# Swaps in a nanobody against an Actinomycetota protein

The surface covered by this nanobody is a patch of helices and loops on an unannotated protein from an Actinomycetota bacterium. It includes two adjacent aspartates, a nearby phenylalanine, and a helix carrying a tryptophan, a glutamine, a leucine and several charged side chains.

Target sequence: MPYKNVELLINGMEDLPEYRLTLCSKVDPKRREQLLASSSQEVRSRIVFVNGMSEANYSEILDDSFALVTASKDEGFGIPVIEAMSRSIPVVLSDIPIFREVASAAGRFFNPDSPSVFALAIKSLEEIGSWQKASKTSLERAKAFSWDDSAGKLNLLIQGLRD

Starting nanobody (VHH): QVQLQESGGGLVQAGGSLRLSCAAAGRTSGIYDMGWFRQAPGKEREFVGTMRLSFDLTYYADSVKGRFIISRDNAKNTVYLQMNSLKPEDTAVYYCAAPRGSSPEPEDYEYWGQGTQVTVSS

All structures and outcomes here came from computation, and none was measured in an experiment. Residues are numbered sequentially along each chain, not by an antibody scheme.

At the start, the binder's CDR1 loop lay against target D63 and D64, CDR2 reached from that pair to F66, W131 and Q132, and CDR3 met K136 and L139. Each variant was made from, and compared with, the best design so far, called the reference. Swaps always name binder residues.

## 1. Y32D

Y32, in CDR1, rested against target D63 and D64. With aspartate in its place, the design ranked far lower. No reliable pose emerged, but a likely cause was the loss of ring packing together with a negative charge beside two others.

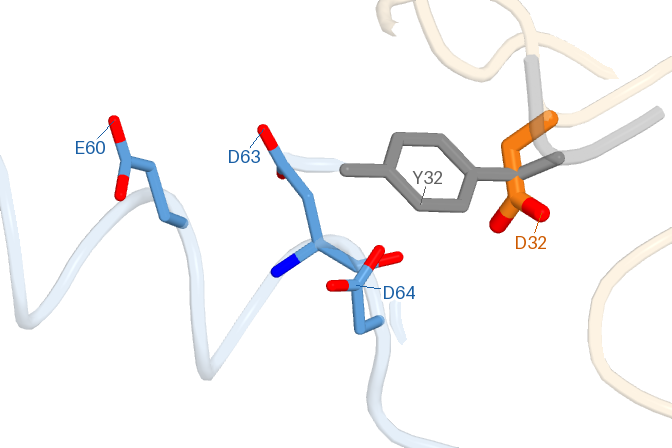
Y32D near target E60, D63 and D64, with the old side chain in gray, the new one in orange and target residues in blue. Dashes in these pictures mark polar contacts in a single prediction; some don't hold up in repeat predictions, and the text doesn't count them.

## 2. Y32K/R52Q/T58V

Y32 touched the target's aspartate pair. In CDR2, R52 hydrogen-bonded to the backbone of target D63 and S65 and leaned on W131, while T58 shared a backbone hydrogen bond with target G129. The calculation strongly disfavored the combination and could not place it with confidence. Losing the arginine's bonds may have mattered, though no swap was isolated.

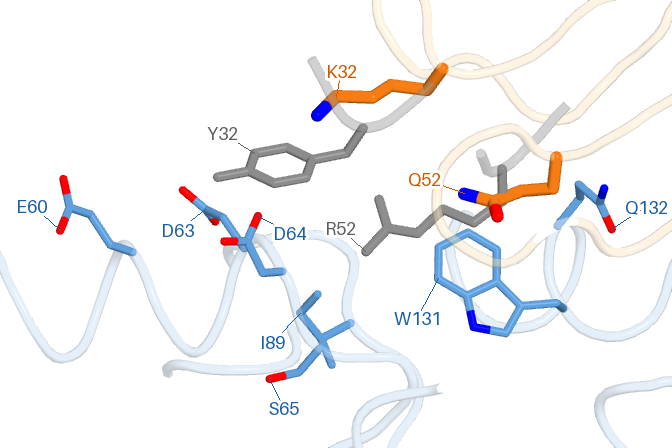
R52Q and Y32K among target D63, D64, S65 and W131.

## 3. P104R

P104, in CDR3, sat against target K136 and L139. Arginine was predicted to impair binding severely, and the pose was uncertain. It may have loosened a loop that proline held in shape, while bringing positive charge close to the target lysine.

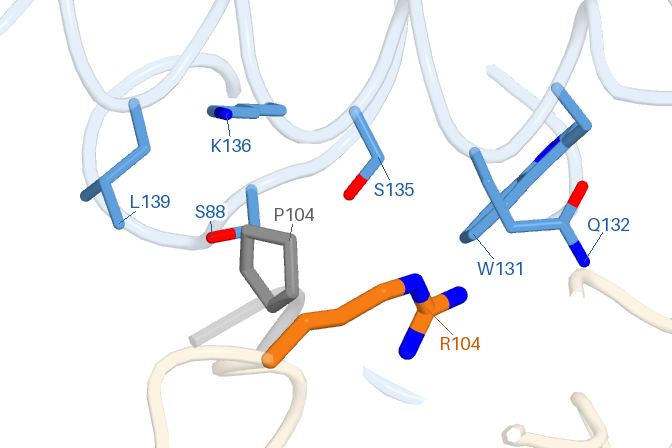
P104R beside target S135, K136 and L139.

## 4. Y32R/L57F/T58A/G101P

Y32 lay on the target aspartates, and T58 bonded to target G129. L57 in CDR2 contacted target F66, E126 and W131, its backbone bonding to Q132, and G101 in CDR3 grazed target D63. This variant ranked lower. Without a dependable structure, the loss could not be traced to any one swap.

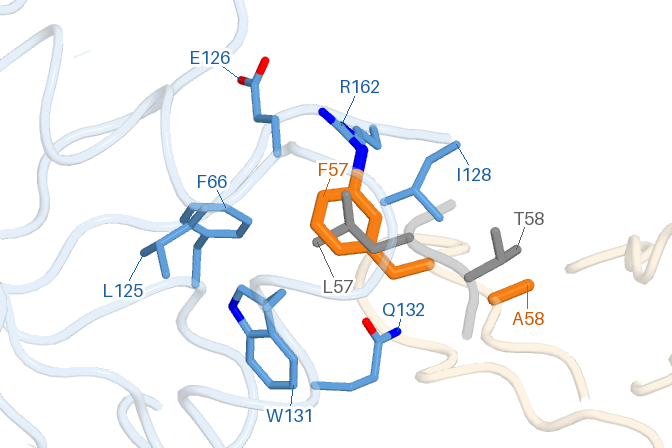
L57F and T58A near target F66, E126, W131 and Q132.

## 5. Y32K/S102G

Y32 covered target D63 and D64, whereas S102 in CDR3 only brushed target D63, R87, S88, I89 and W131. Computed binding went down sharply, leaving the starting design as the reference. The model offered no trustworthy pose. Glycine might have made CDR3 too flexible, but its effect could not be separated from the lysine's.

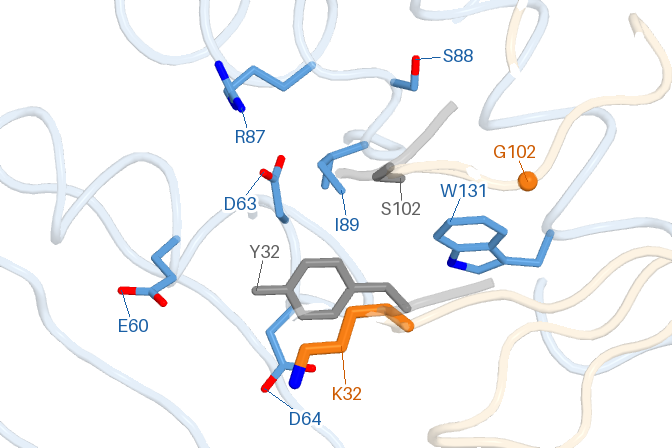
S102G and Y32K laid onto the reference pose, near target D63, D64, R87 and S88.

## 6. S102T

This swap added a methyl group to S102, which had only glancing contact with the target. The variant ranked higher and became the reference.

T102 packed against target D63, hydrogen-bonded to the backbone of R87, and used its own backbone to bond to S88. Binder R52 lost its bond to target S65. The branched side chain probably settled the loop against the surface while keeping a hydroxyl available.

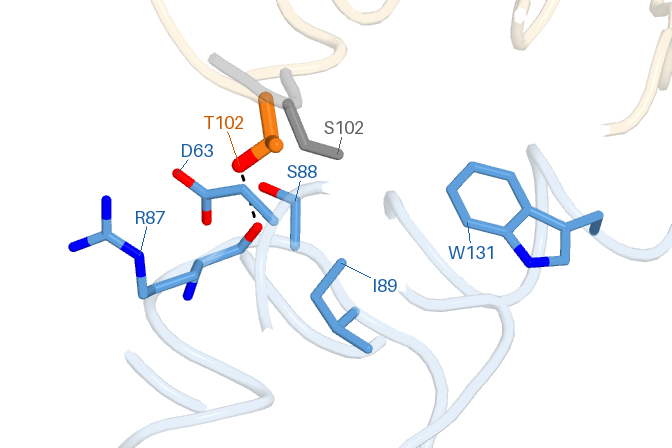
S102T among target D63, R87, S88, I89 and W131.

## 7. D33N/L57A/E105L/Y109F

D33 in CDR1 and Y109 in CDR3 had no consistent target partner. L57 lay against target F66 and W131 and bonded to Q132, and E105 in CDR3 sat near the like charge of target E140. The set was predicted to improve binding, and all four swaps were carried forward.

N33 hydrogen-bonded to target Q132, A57 kept the old contacts except F66, and L105 settled on target K136 and L139. F109 remained unengaged. Binder D108 gained a salt bridge to target K143, F55 reached target W131, P104 traded target L139 for S135, and Y32 lost target D64. Replacing charge repulsion with nonpolar packing at 105 plausibly helped, though the credit belonged to the group.

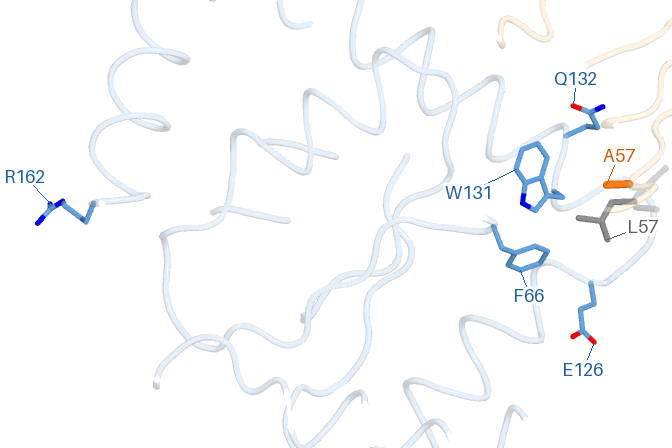
L57A beside target F66, E126, W131 and Q132.

## 8. Y32K/T50L/E110V

Y32 now touched only target D63, T50 in CDR2 rested on target Q132, and E110 in CDR3 made no lasting contact. The calculation favored this variant, which became the reference.

K32 formed a salt bridge with target D64, L50 stayed against Q132, and V110 found no partner. The new charge pair was the most visible explanation. Y32K had also appeared in variants 2 and 5, both far lower in rank, so the accompanying swaps or the changed background evidently mattered.

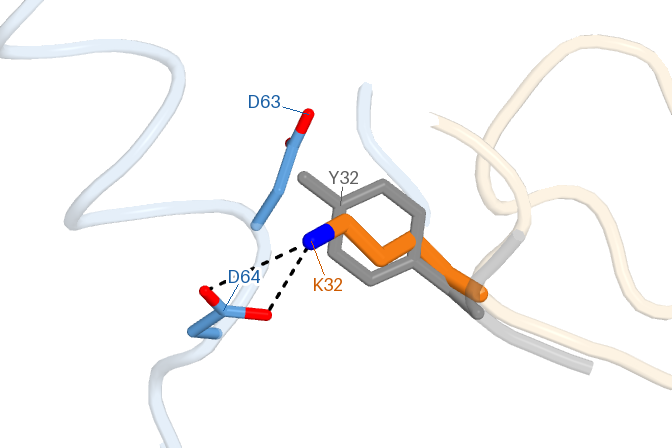
Y32K next to target D63 and D64.

## 9. K32Y/A57G

K32 paired with target D64, while A57 touched target W131 and bonded through its backbone to Q132. Swapping both was predicted to be very harmful.

Tyrosine lay on the two aspartates without a salt bridge, and glycine kept the backbone bond but lost W131. Although binder S54 gained packing on target D64, binder N33, F55 and T58 lost their respective contacts with target Q132, S65 and G129. This suggested that a loosened CDR2 added to the cost of the missing charge.

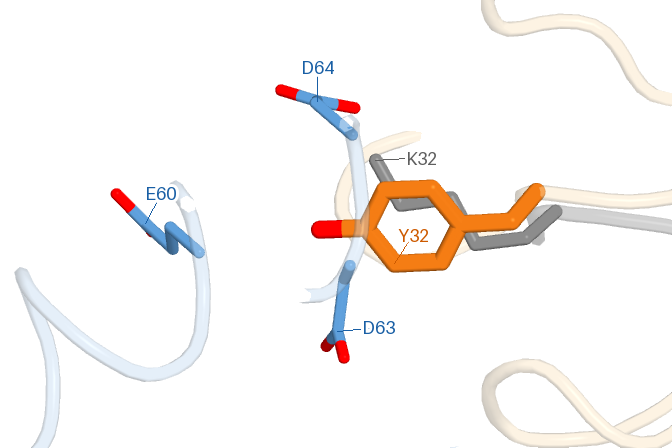
K32Y near target E60, D63 and D64.

## 10. N33K/S103T/P104K

N33 bonded to target Q132, S103 in CDR3 skimmed target S88 and L139, and P104 rested on target K136. The variant fell far below the reference and had no well-defined pose. Two added lysines may have suited the lysine-bearing target helix poorly, and the result echoed the removal of proline in variant 3.

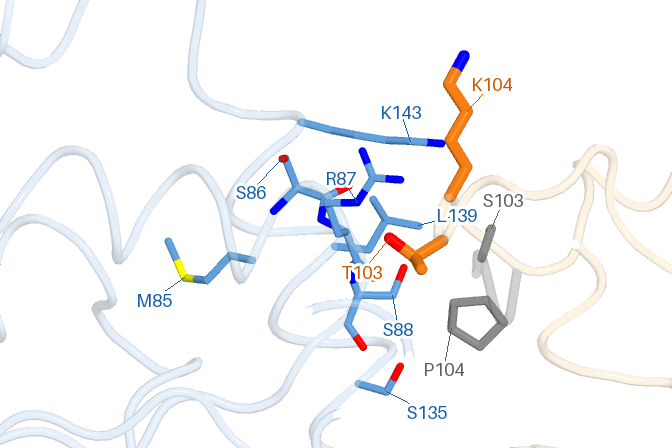
P104K and S103T superimposed on the reference pose, near target S88, S135, L139 and K143.

## 11. L50I/T102S

L50 contacted target Q132, and T102 lay against target D63 while bonding to R87 and S88. Computed binding was essentially unchanged, so the reference stayed.

I50 still met Q132. S102 retained only the bond to the R87 backbone, and binder L105 lost a contact it had with target K143. The thinner contacts did not explain the even result, but serine was apparently tolerable in this setting.

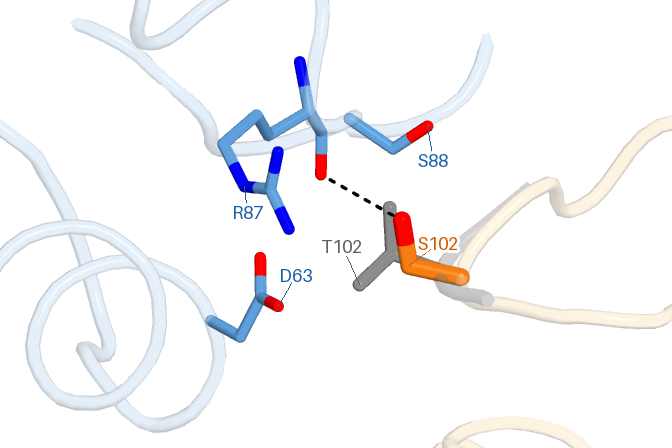
T102S beside target D63, R87 and S88.

## 12. L105F

L105 lay along target K136, L139 and K143. Phenylalanine alone sent computed binding steeply down, and the complex could not be modelled reliably. The larger, rigid ring probably did not fit where leucine nestled among the target's leucine and lysine side chains.

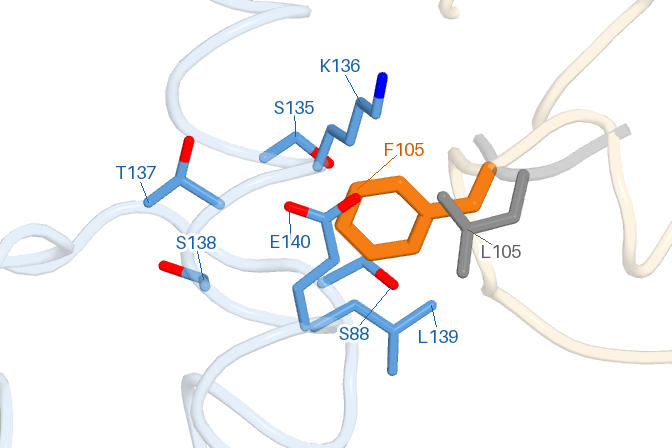
L105F laid onto the reference pose, beside target K136, L139 and E140.

## 13. R100S

R100, in CDR3, had no persistent contact with the target. Serine was predicted to be harmless but offered no gain and was not kept. It also found no partner, suggesting that this side chain mattered little. Binder L105 again lost target K143 at no evident cost.

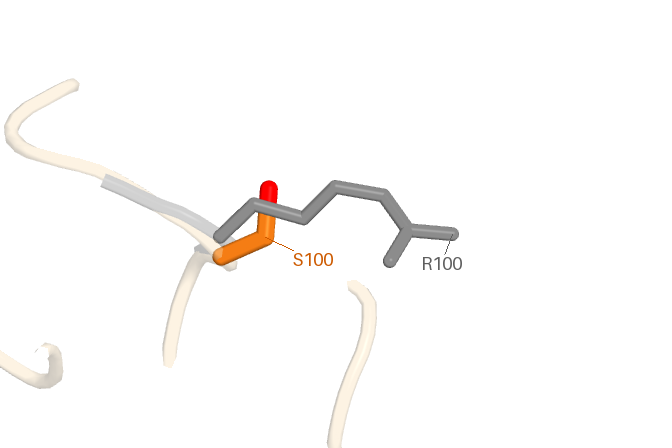
R100S, with no target residue near enough to be drawn.

## 14. K32Y/N33D/T102S/L105E

These swaps restored four starting residues. K32 had engaged target D64, N33 target Q132, T102 target D63, R87 and S88, and L105 target K136, L139 and K143. The variant ranked far lower, with no credible pose. Since serine at 102 was tolerated in variant 11, the likelier causes were lost CDR1 interactions and the return of an acid near target E140.

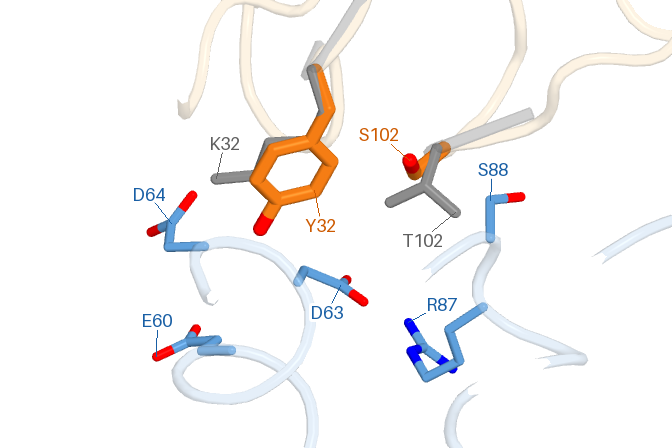
K32Y and T102S placed on the reference pose, near target D63, D64, R87 and S88.

## 15. L50F/T102V

L50 leaned on target Q132, while T102 touched target D63 and hydrogen-bonded to R87 and S88. The pair was heavily disfavored by the calculation, and its placement was uncertain. Valine has threonine's shape without the hydroxyl, and phenylalanine may have crowded Q132. Either could have caused the drop.

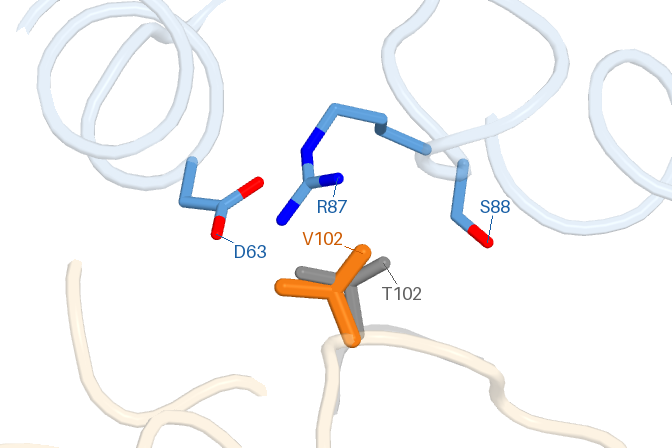
T102V next to target D63, R87 and S88.

## 16. D56G/Y59M

In CDR2, D56 had no stable target contact, and Y59 lay across target G129, Q132 and K133. Computed binding went up, and both swaps entered the reference.

M59 touched the same residues, G56 remained unengaged, and binder L105 lost target K143, so the contacts did not explain the gain. Glycine may have eased the CDR2 turn, or flexible methionine may have fitted the surface better.

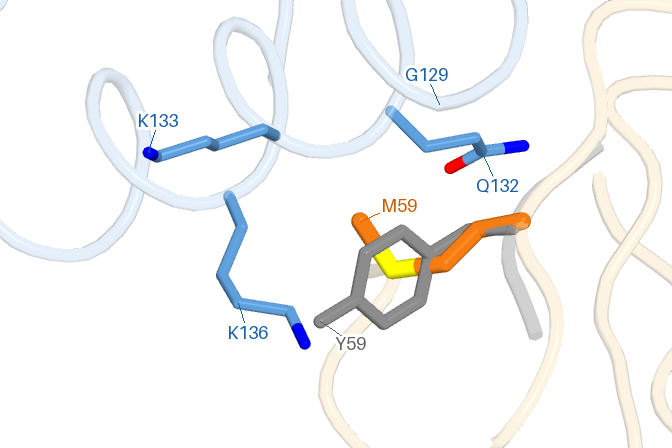
Y59M against target G129, Q132, K133 and K136.

## 17. K32R/L105F

K32 rested on target D63 and formed a salt bridge with D64, while L105 contacted target K136 and L139. A large loss of binding was predicted, and no dependable pose resulted. L105F alone had ranked far lower in variant 12, so little could be learned about arginine at 32.

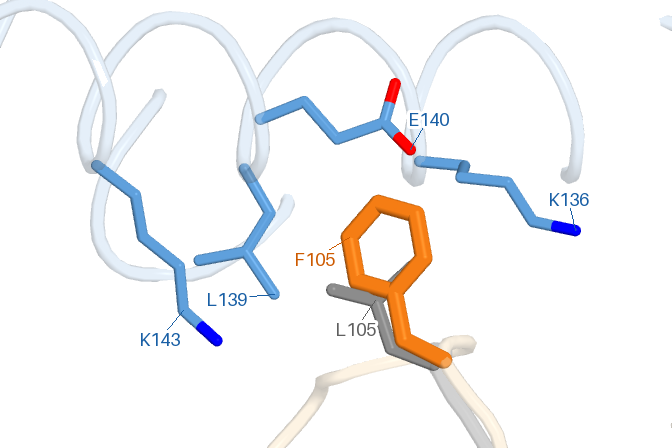
L105F overlaid on the reference pose, near target K136, L139, E140 and K143.

## 18. R52N

R52 hydrogen-bonded to the backbone of target D63 and lay against W131. The asparagine variant ranked lower and was not kept. N52 still touched W131 but lost the bond, probably because it was too short to reach. A new contact between binder F55 and target D64 did not compensate.

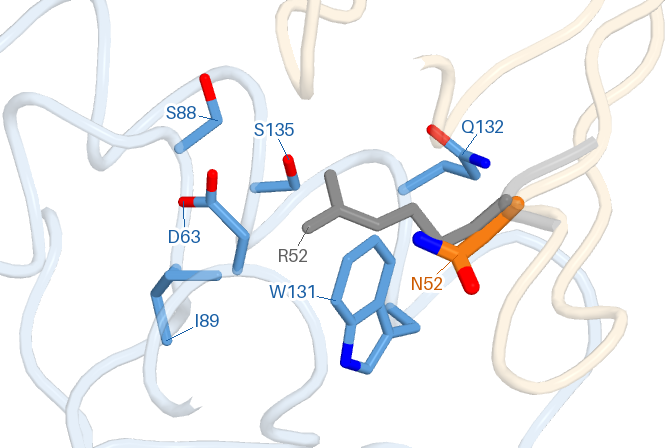
R52N near target D63, W131 and Q132.

## The resulting design and what the predictions favor

Variant 16 was the best design overall. It carried Y32K/D33N/T50L/D56G/L57A/Y59M/S102T/E105L/Y109F/E110V, ranked far higher than the start, and had a confidently predicted interface.

Final sequence: QVQLQESGGGLVQAGGSLRLSCAAAGRTSGIKNMGWFRQAPGKEREFVGLMRLSFGATMYADSVKGRFIISRDNAKNTVYLQMNSLKPEDTAVYYCAAPRGTSPLPEDFVYWGQGTQVTVSS

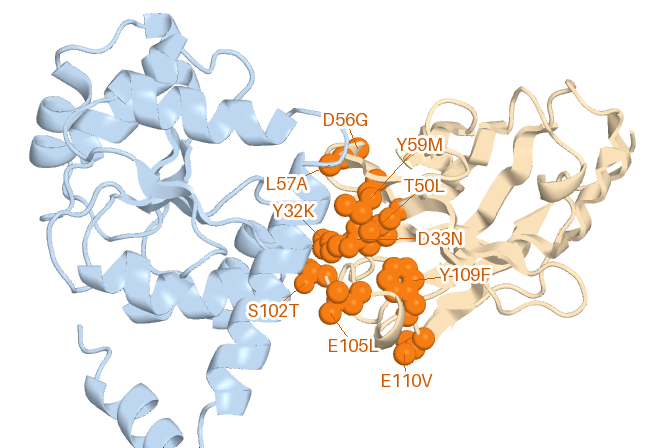
The whole final complex, with the target in pale blue, the binder in pale orange and side chains that differ from the start as orange spheres.

Around target D63 and D64, the predictions favor positive charge and hydrogen bonding: binder K32 for a salt bridge, the long R52 to reach the D63 backbone, and S54 to bond to D64. Beside target R87 and S88, they favor a small hydroxyl side chain at 102, with threonine ahead of serine when swapped alone.

Around target F66, W131 and Q132, the favored design packs with aromatic F55, small A57 and nonpolar L50 and M59. Binder N33 and the backbones of 57 and 58 supply hydrogen bonds. Farther along the target helix, it sets P104 against K136, L105 against K136 and L139, and D108 opposite K143. Several of these residues arrived in groups or were never varied, so their individual worth remains an inference.

The single swaps argue against aspartate at 32, a short side chain such as asparagine at 52, arginine in place of P104, and phenylalanine at 105. Less directly, the combined swaps disfavor glycine at 57, a ring at 50, loss of the hydroxyl at 102, and an acid at 105 beside target E140.